Designing an antibody against an anti-sigma factor antagonist

The surface this antibody covers, on an anti-sigma factor antagonist from Streptosporangiaceae, is almost entirely helical. It mixes exposed valine, leucine and methionine side chains with arginines, glutamates and a histidine.

The target sequence: MFQADLTINDGIVVIQLSGDLDASSAPSFHEILQQAAGHSPERLCLAMHNLKYISSAGVRGLVFARQKMGDDVEVIVEGANESVAETIRLTGMEHALTIRSSFSG

The starting antibody Fv: VH: QVQLVQSGAEVKKPGASVKVSCKASGYTFTNVLINWVRQAPGQGLEWMGWINDEYDFPNYAQKVQGRVTMTADTSTSTAYMDLRSLRSDDTAVYYCARELRGAGDKFHVRIDVWGQGTTVTVSS VL: DIVMTQTPLSLSVTPGQPASISCKSSQSVLNDRGINKLYWYLQKPGQPPQLLIYEASNRDSGVPDRFSGSGSGTDFTLKISRVEAEDVGIYYCMQTVQIPYTFGQGTKVEIK

Predicted structure:
């Protein structure tokens, strides 16, 4: 089951993602991204340690996140499994996001 | 066979806009990056940006940021580059080029197929 | 921006002789997965660039084996073991480790 939990820590917004990010869960992801943008963060961290799968609808959510935050906000993908990270890299988004294998809080 | 065919030459005045098209054939025009690279007369190659065709997701070189829009239409397998507020130093041949990501065995990146080029001349 | 510097800028070669072109980058073009994002192109007169070598050392399909690439990090070399008349043109190195993608200034190869 998809779950997204937002936490805020001094200019950093962290969204913990679990389950499957697909067409059925993309609207929930979109809503929490709008909440994150409303906090005007310096950095947005998408924590994907428990995310099992990302579809093309999920990738569109990442595109929205990058564009909504603006050029001045670092958008970080953290803890994605090999399959999820590879899906993201196929789109060229590694040039627009910071992809990390380790969690740094 | 894989081909990128570009629109014809353009002559423009300073301050005008130009829109160059790049039609793909011979492969599935989805989730592929289309790069735009220009070459001023007698000069080297300058990358302008790319567009991810499926996700309508562009990245632009800082030098042209704010003056360029790159788009793609998957239904016609065509990418577009619209350059606005033209200046004389925008005179160049403009190329589109396909960037493959993850094709073949391992995740490899290569820009392999180039269009024939579109000459844009900006003069008063 | 990563500056790509090629040497020499011009090279005049007797047919059948070898040629070597150097490309140095101002920063490493090795990505976080250990892959050198370095590419070599040939632009023949009146034509668009054509890919020769991708990711430092891999020949693209249909490229003759007389072309070889080597190097890592910031120092790269393209070698042509026996230059032929059809190899005339301008050779460019390019990096894709970060945007903007950047090209070397080019090396013009001519036949004596």
């Amino acid at each position: 089951m998809f779950q997204a939990d937002l936490t805020i820590n001094d200019g950093i917004v962290v969204i913990q993602l679990s389950g499957d990010l697909d067409a059925s869960s993309a609207p929930s992801f979109h809503e929490i991204l709008q909440q994150a943008a409303g906090h005007s963060p310096e950095r947005l961290c998408l924590a994907m340690h428990n995310l099992k799968y990302i579809s093309s609808a999920g990738v569109r959510g990442l595109v929205f996140a990058r564009q909504k935050m603006g050029d001045d906000v670092e958008v970080i993908v953290e803890g994605a499994n090999e399959s999820v990270a590879e899906t993201i890299r196929l789109t060229g988004m590694e040039h627009a996001l910071t992809i990390r294998s380790s969690f740094s809080g | 066979q894989v081909q990128l065919v570009q629109s014809g030459a353009e002559v423009k005045k300073p301050g005008a806009s130009v829109k160059v098209s790049c039609k793909a054939s011979g492969y599935t025009f989805t989730n592929v990056l289309i790069n735009w690279v220009r070459q001023a007369p007698g000069q080297g190659l300058e990358w302008m940006g790319w567009i991810n065709d499926e996700y309508d997701f562009p990245n632009y070189a800082q030098k042209v940021q704010g003056r360029v829009t790159m788009t793609a239409d998957t239904s016609t397998s065509t990418a577009y580059m619209d350059l606005r507020s033209l200046r004389s130093d925008d005179t160049a041949v403009y190329y589109c080029a396909r960037e493959l990501r993850g094709a073949g065995d391992k995740f490899h990146v290569r820009i392999d197929v180039w269009g024939q080029g579109t000459t844009v001349t900006v003069s008063s | 921006d990563i500056v790509m510097t090629q040497t020499p800028l011009s090279l005049s070669v007797t047919p059948g002789q070898p040629a070597s072109i150097s490309c140095k980058s101002s920063q490493s073009v090795l990505n976080d997965r250990g892959i050198n994002k370095l590419y070599w192109y040939l632009q023949k007169p009146g034509q668009p660039p054509q890919l020769l070598i991708y990711e430092a050392s891999n020949r693209d399909s249909g490229v003759p084996d007389r072309f070889s690439g080597s190097g890592s990090g910031t120092d790269f070399t393209l070698k042509i073991s026996r230059v032929e008349a059809e190899d005339v043109g301008i050779y460019y190195c390019m990096q894709t480790v970060q945007i903007p993608y950047t090209f070397g200034q080019g090396t013009k190869v001519e036949i004596k």

Every structure and binding outcome here is computed rather than measured. Numbering runs sequentially along each chain. Antibody residues are labelled VH or VL, and unlabelled residues belong to the target.

The first mutant has methionine in place of VH Glu54, glutamate in place of VH Gly102, arginine in place of VH Ala103 and valine in place of VL Ile99. Beforehand, VH Glu54 hydrogen-bonds to Arg60 through its backbone, VH Gly102 grazes Leu90, VH Ala103 has no steady contact and VL Ile99 rests on His95. If the binder takes on these replacements, its engagement with the target is predicted to improve.

VH Arg103 now lies against Glu86 and Leu90, forms a salt bridge with Glu86 and hydrogen-bonds to Thr87. Elsewhere, VL Arg33 gains a salt bridge with Glu82, and VH Arg101 leaves Gly92. The other replaced positions keep their contacts, so the new arginine, long and charged to match Glu86, is a plausible contributor, though it is not tested alone. All four replacements carry forward in the incumbent, the best design so far.

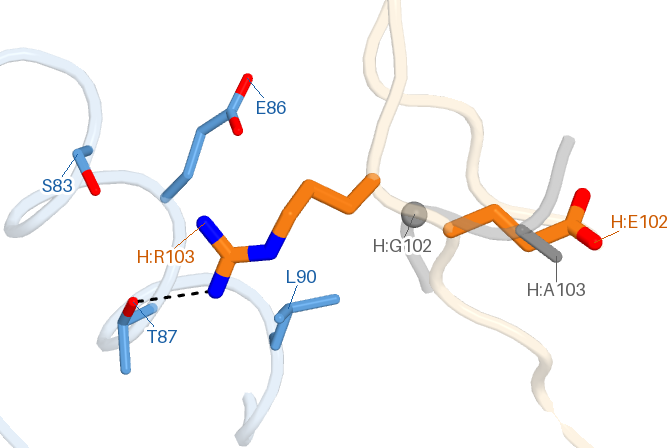
Arginine in place of VH Ala103 and glutamate in place of VH Gly102, with the old binder laid onto the new pose, old side chains gray, new ones orange, and target Ser83, Glu86, Thr87 and Leu90 blue. Only one of the repeated predictions is pictured each time, with dashes for its possible hydrogen bonds; the discussion ignores those that don't recur across predictions.

Next come methionine in place of VH Asn52, leucine in place of VH Phe57, lysine in place of VH Arg101 and isoleucine in place of VL Val99. The asparagine hydrogen-bonds to the Thr91 backbone, the phenylalanine covers Val63, Met93 and Ala96, and the valine meets His95. The arginine bonds to the Arg89 backbone, touches Leu90 and pairs with Glu94. With these replacements, the binder is expected to rank far below the incumbent. No reliable pose emerges, so disruption of the three VH contact sites is only a possible explanation.

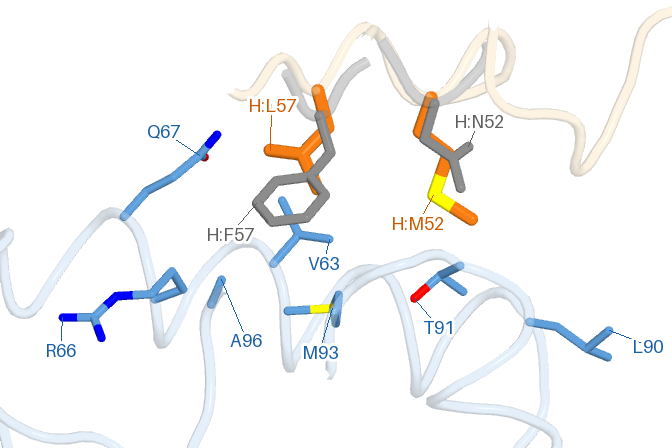
Leucine in place of VH Phe57 and methionine in place of VH Asn52, laid onto the earlier pose beside Val63, Arg66, Gln67, Leu90, Thr91, Met93 and Ala96.

Another mutant puts histidine in place of VH Tyr55, which nestles against Ser56, Val59, Arg60 and Thr91, and leucine in place of VL Thr96, which brushes His95. The short version: much worse predicted binding. The histidine sits against Val63, Thr91 and Met93 and bonds to the Thr91 backbone, while the leucine still only brushes His95. Neighbouring residues gain contacts, but VH Trp50 loses His95. The gains probably fail to repay what the smaller ring leaves uncovered.

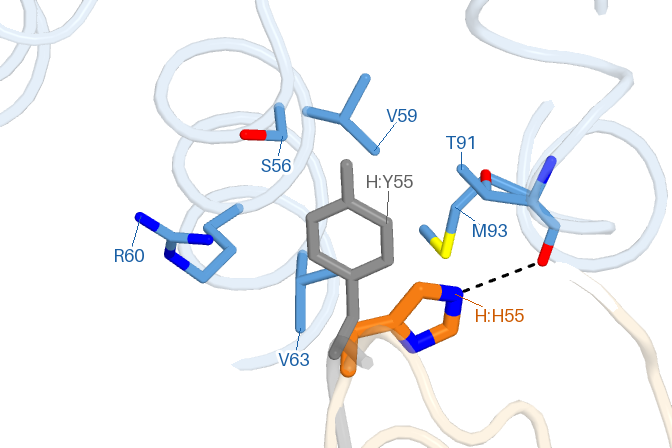
Histidine in place of VH Tyr55, with Ser56, Val59, Arg60, Val63, Thr91 and Met93.

Threonine in place of VH Ile34 and leucine in place of VL Lys37 alter two positions with no steady target contact. As far as binding goes, the pair is predicted to be beneficial. Neither new residue engages the target, and VH Met54 loses its backbone bond to Arg60, so the contacts do not explain the gain. Both replacements carry forward in the new incumbent.

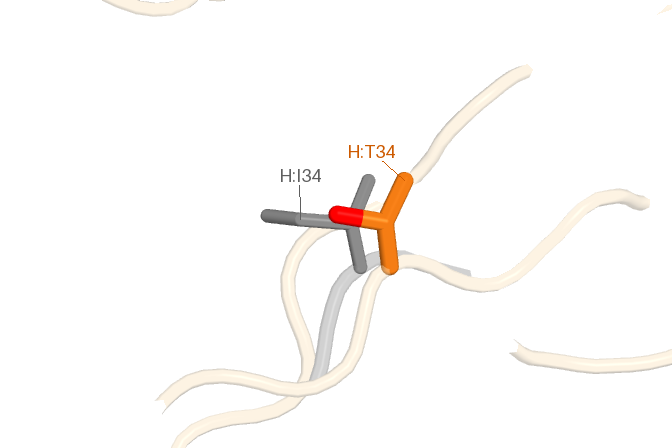
Threonine in place of VH Ile34, with no target residue close enough to draw.

Now glutamine goes in place of VH Asn59, which skims His95 and Ala96, and aspartate in place of VL Tyr101, which leans on His95. This mutant is modelled as a far weaker binder than the incumbent. The glutamine settles against Ala96, but the aspartate makes no steady contact. A short, charged side chain seems a poor substitute for a ring beside His95.

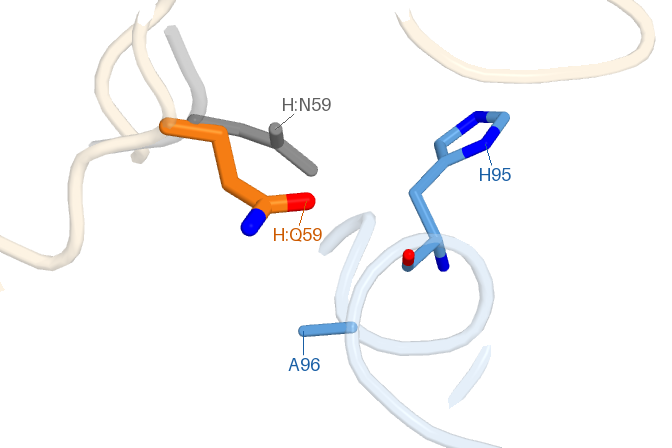
Glutamine in place of VH Asn59, with His95 and Ala96.

The next mutant has threonine in place of VH Tyr55, aspartate in place of VH Glu102, lysine in place of VL Arg33 and serine in place of VL Thr96. The tyrosine covers the patch around Val59, and the arginine pairs with Glu82 while sitting near the like-charged Arg89. VH Glu102 grazes Leu90, and VL Thr96 grazes His95. What happens to predicted binding is that it drops sharply. VH Thr55 reaches only Val63 and Thr91, VL Lys33 has no steady contact, and both grazing contacts persist. Losing the ring and the salt bridge likely outweighs new packing by VH Leu33 and VH Met54.

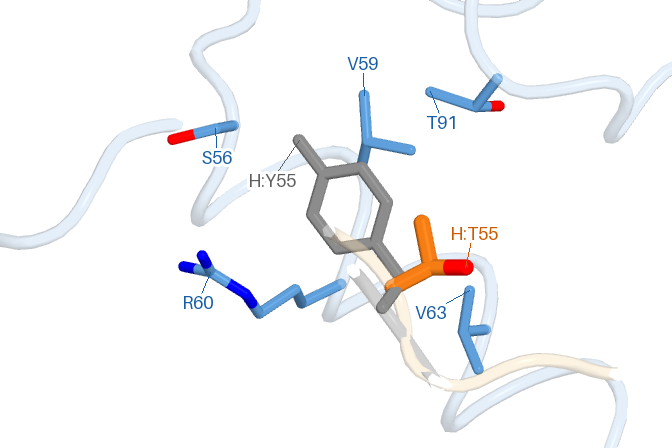
Threonine in place of VH Tyr55, with Ser56, Val59, Arg60, Val63 and Thr91.

Consider leucine in place of VH Met54, methionine in place of VH Tyr55, arginine in place of VH Asn59 and threonine in place of VH Phe107. VH Met54 and VH Asn59 touch the target only lightly, while the tyrosine fills its patch and the phenylalanine spans Glu86, Arg89 and Leu90. If the binder takes on this set, its engagement is expected to be severely impaired. The pose is too uncertain to read, though removing two aromatic contact surfaces is a plausible cause.

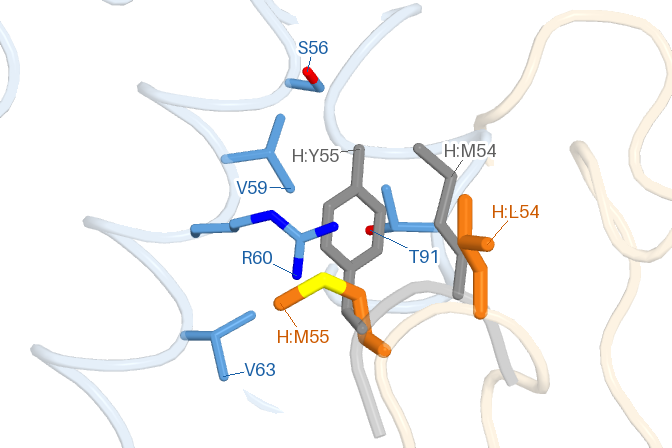
Methionine in place of VH Tyr55 and leucine in place of VH Met54, laid onto the earlier pose beside Ser56, Val59, Arg60, Val63 and Thr91.

Phenylalanine in place of VH Tyr55 removes the hydroxyl from the ring beside Val59, and proline in place of VH Asn59 changes a residue skimming His95 and Ala96. With both, the binder is predicted to rank far below the incumbent. The ring moves to Val63 and Met93, while VH Phe57 loses those two and Arg66. The proline has no steady contact. This rearrangement apparently costs more than is gained from new VH Met54 packing and a salt bridge between VH Asp53 and Arg60.

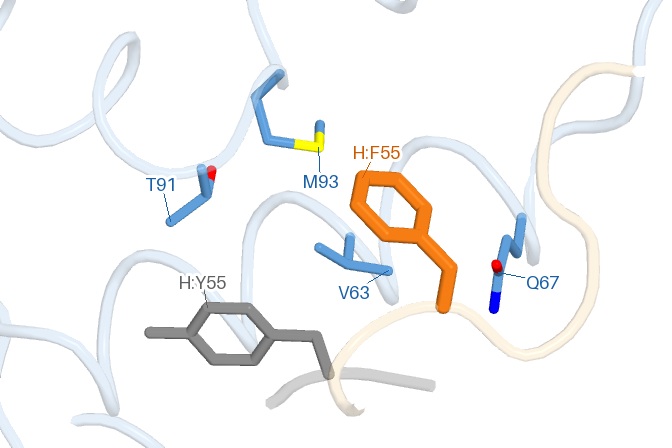
Phenylalanine in place of VH Tyr55, with the old binder laid onto the new pose beside Val63, Gln67, Thr91 and Met93.

Threonine in place of VL Val97 and glycine in place of VL Tyr101 both concern His95, which the valine brushes and the tyrosine presses against. The short version: worse predicted binding. The threonine keeps the light touch, but glycine has no side chain to offer, and VH Arg101 loses the hydrogen bond it makes to His95 in the incumbent. Again, His95 seems to benefit from being covered.

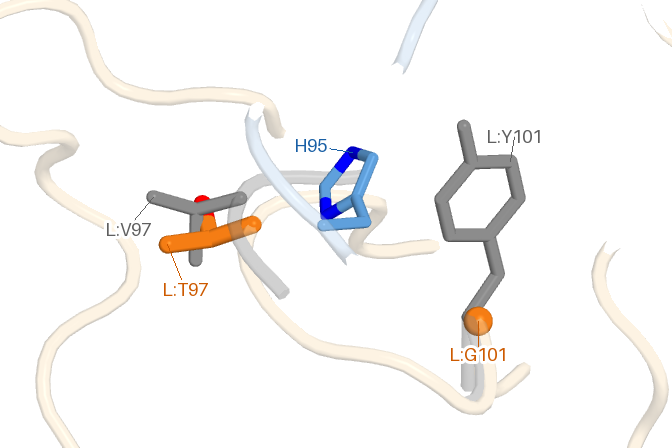
Glycine in place of VL Tyr101 and threonine in place of VL Val97, with His95.

Next are proline in place of VH Asp53, phenylalanine in place of VH Tyr55, glutamine in place of VH Glu102 and leucine in place of VH Arg103. The aspartate has no steady contact, the tyrosine occupies its usual patch, the glutamate grazes Leu90, and the arginine holds Glu86, Thr87 and Leu90. As far as modelled binding goes, the combination is detrimental. The ring trades Ser56 for Val63, and VH Met54 regains its bond to Arg60. Leucine still touches Glu86 and Leu90 but cannot supply the salt bridge or the hydrogen bond, which probably contributes.

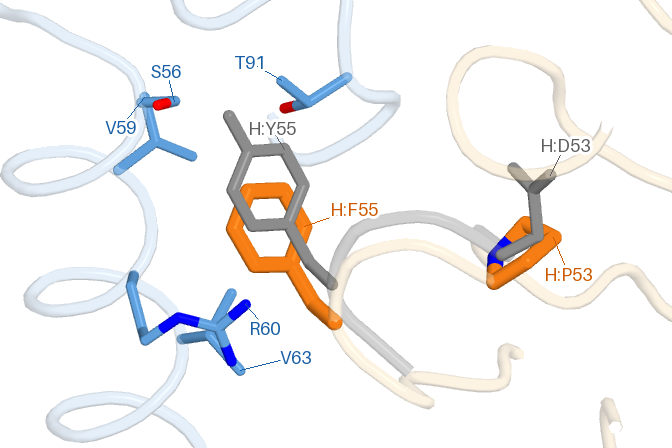
Phenylalanine in place of VH Tyr55 and proline in place of VH Asp53, with Ser56, Val59, Arg60, Val63 and Thr91.

Another mutant combines leucine in place of VH Asn52, phenylalanine in place of VH Tyr55, alanine in place of VL Val99 and arginine in place of VL Tyr101. Both original VH residues engage Thr91, and both VL residues lie against His95. This mutant is predicted to be a much weaker binder than the incumbent. The pose shifts, the bond to the Thr91 backbone disappears, the ring leaves Ser56, the alanine falls short of His95 and VH Trp50 leaves Gly92. The arginine does hydrogen-bond to His95, but that seems too little compensation.

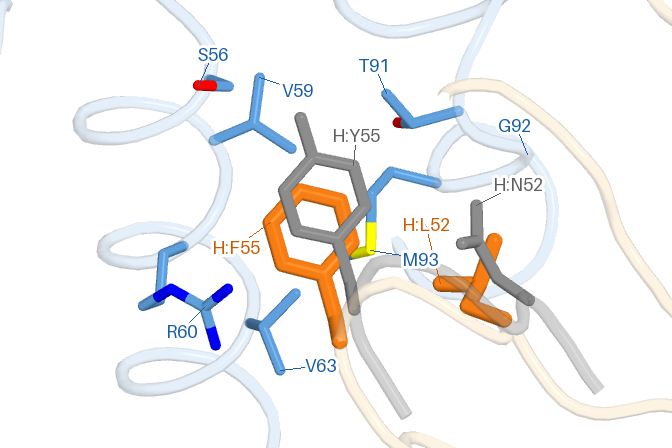
Phenylalanine in place of VH Tyr55 and leucine in place of VH Asn52, with Ser56, Val59, Arg60, Val63, Thr91, Gly92 and Met93.

Leucine now goes in place of both VH Phe57, which spans Val63, Arg66, Gln67, Met93 and Ala96, and VH Arg103, the partner of Glu86, Thr87 and Leu90. What happens to computed binding is that it falls steeply. VH Leu57 keeps only Val63 and Met93, and VH Leu103 merely rests on Glu86. Being hydrophobic appears insufficient where the originals offer breadth or charge.

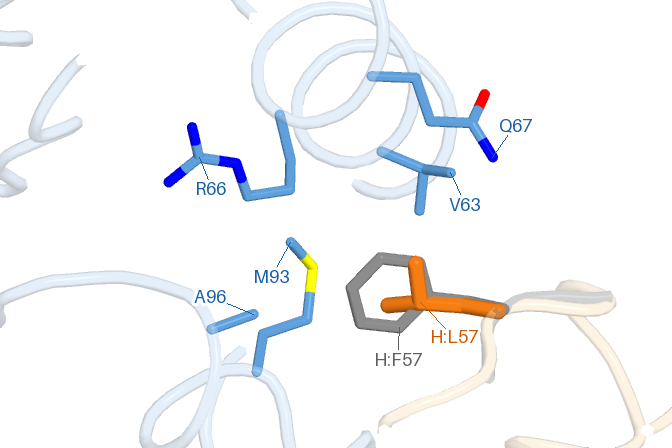
Leucine in place of VH Phe57, with Val63, Arg66, Gln67, Met93 and Ala96.

Then comes isoleucine in place of VH Leu33, which skims Thr91 and Gly92, with lysine in place of VH Tyr55, the ring beside Val59 and Arg60. If the binder takes on these two, its engagement is predicted to suffer greatly. Isoleucine stays peripheral, lysine finds no steady contact and VH Phe57 loses Arg66, although VH Met54 regains its backbone bond. A flexible, positive side chain is probably ill suited to a site bordered by Arg60.

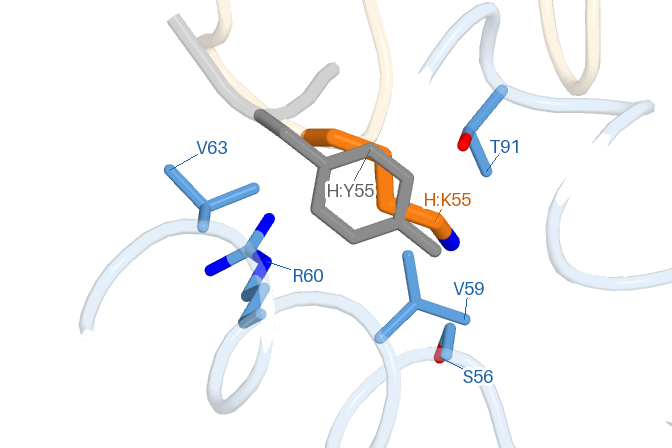
Lysine in place of VH Tyr55, with Ser56, Val59, Arg60, Val63 and Thr91.

Serine in place of VH Val109, which has no steady contact, is paired with lysine in place of VL Gln98, which grazes His95. With these, the binder is expected to rank about level with the incumbent, which stays. Neither position changes its contacts, consistent with peripheral roles. Elsewhere, VH Leu33 gains packing against Gly92 and VH Arg101 loses its bond to His95.

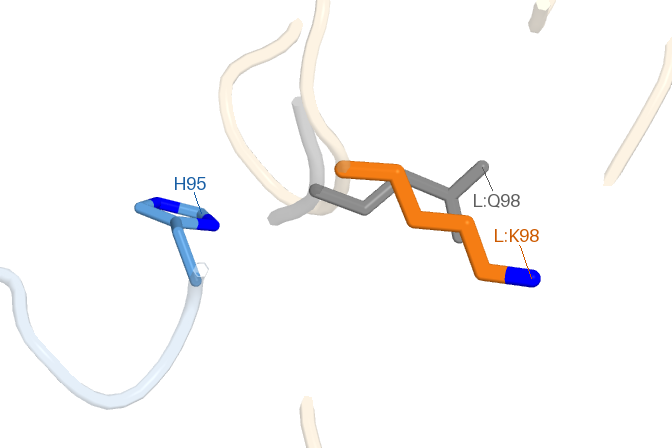
Lysine in place of VL Gln98, with His95.

Proline in place of VH Asn52 and tryptophan in place of VH Tyr55 change the partner of the Thr91 backbone and the ring beside it. The short version: far worse predicted binding. Proline cannot donate the hydrogen bond and only skims Thr91, while tryptophan covers Val59, Arg60, Val63 and Thr91 but misses Ser56. Either the lost bond or the bulkier ring could be responsible.

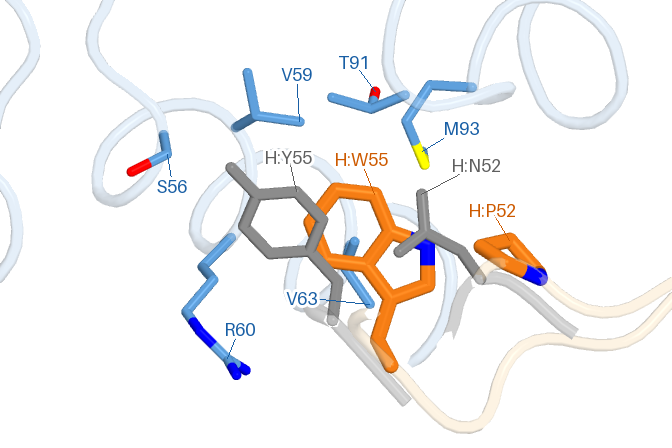
Tryptophan in place of VH Tyr55 and proline in place of VH Asn52, with Ser56, Val59, Arg60, Val63, Thr91 and Met93.

A further mutant has tyrosine in place of both VH Leu33 and VH Phe107, phenylalanine in place of VH Tyr55 and glutamine in place of VL Tyr101. The originals respectively skim Thr91 and Gly92, cover the Leu90 area, fill the Val59 patch and lean on His95. As far as binding goes, the set is predicted to be strongly detrimental. Without a dependable pose, the contacts cannot say why.

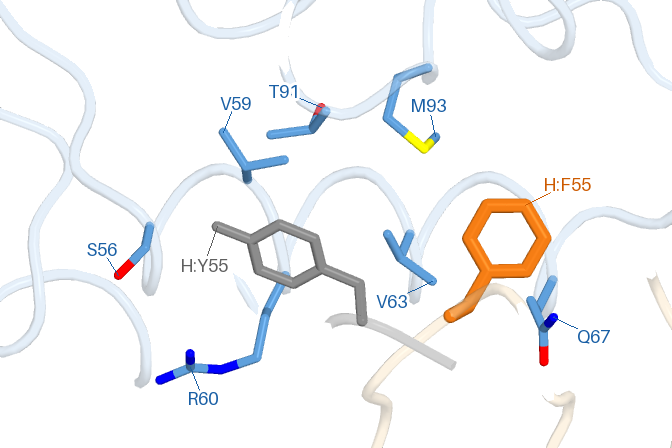
Phenylalanine in place of VH Tyr55, with Ser56, Val59, Arg60, Val63, Gln67, Thr91 and Met93.

The best design overall is the fourth mutant, which differs from the start by VH Thr34, VH Met54, VH Glu102, VH Arg103, VL Leu37 and VL Val99. It is predicted to bind better than the starting antibody, with a confidently modelled interface.

Its sequence: VH: QVQLVQSGAEVKKPGASVKVSCKASGYTFTNVLTNWVRQAPGQGLEWMGWINDMYDFPNYAQKVQGRVTMTADTSTSTAYMDLRSLRSDDTAVYYCARELRERGDKFHVRIDVWGQGTTVTVSS VL: DIVMTQTPLSLSVTPGQPASISCKSSQSVLNDRGINLLYWYLQKPGQPPQLLIYEASNRDSGVPDRFSGSGSGTDFTLKISRVEAEDVGIYYCMQTVQVPYTFGQGTKVEIK

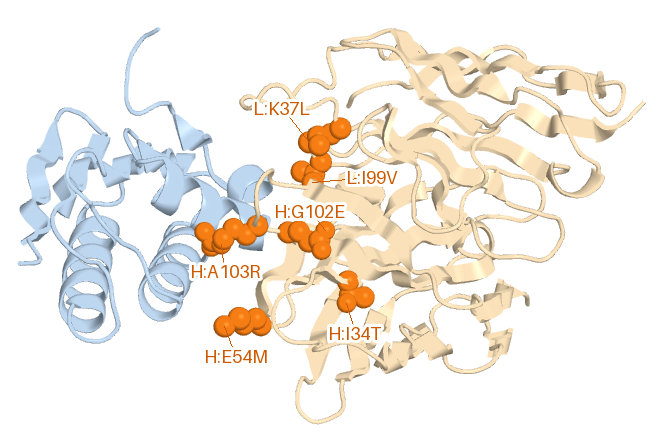
The whole final complex, with the target pale blue, the binder pale orange and side chains that differ from the start as orange spheres.

The predictions favor broad aromatic side chains on this target: VH Tyr55 against Ser56, Val59, Arg60 and Thr91, VH Phe57 across Val63 and Met93, and VH Phe107 over Leu90. Around His95 they favor the cover given by VH Trp50, VL Val99 and VL Tyr101. The preferred polar partners are VH Asn52 for the Thr91 backbone, VL Asp32 for Arg89, and arginines at VH 101, VH 103 and VL 33 for Glu94, Glu86 and Glu82 respectively.

Because replacements always come in groups, each positional preference is an inference. Still, every mutant that replaces VH Tyr55, even with another aromatic residue, is predicted to bind worse, as is every mutant that replaces VL Tyr101. The predictions also argue against shrinking VH Phe57 to leucine, putting a nonpolar residue at VH 52, or giving up the arginines that face the target's glutamates.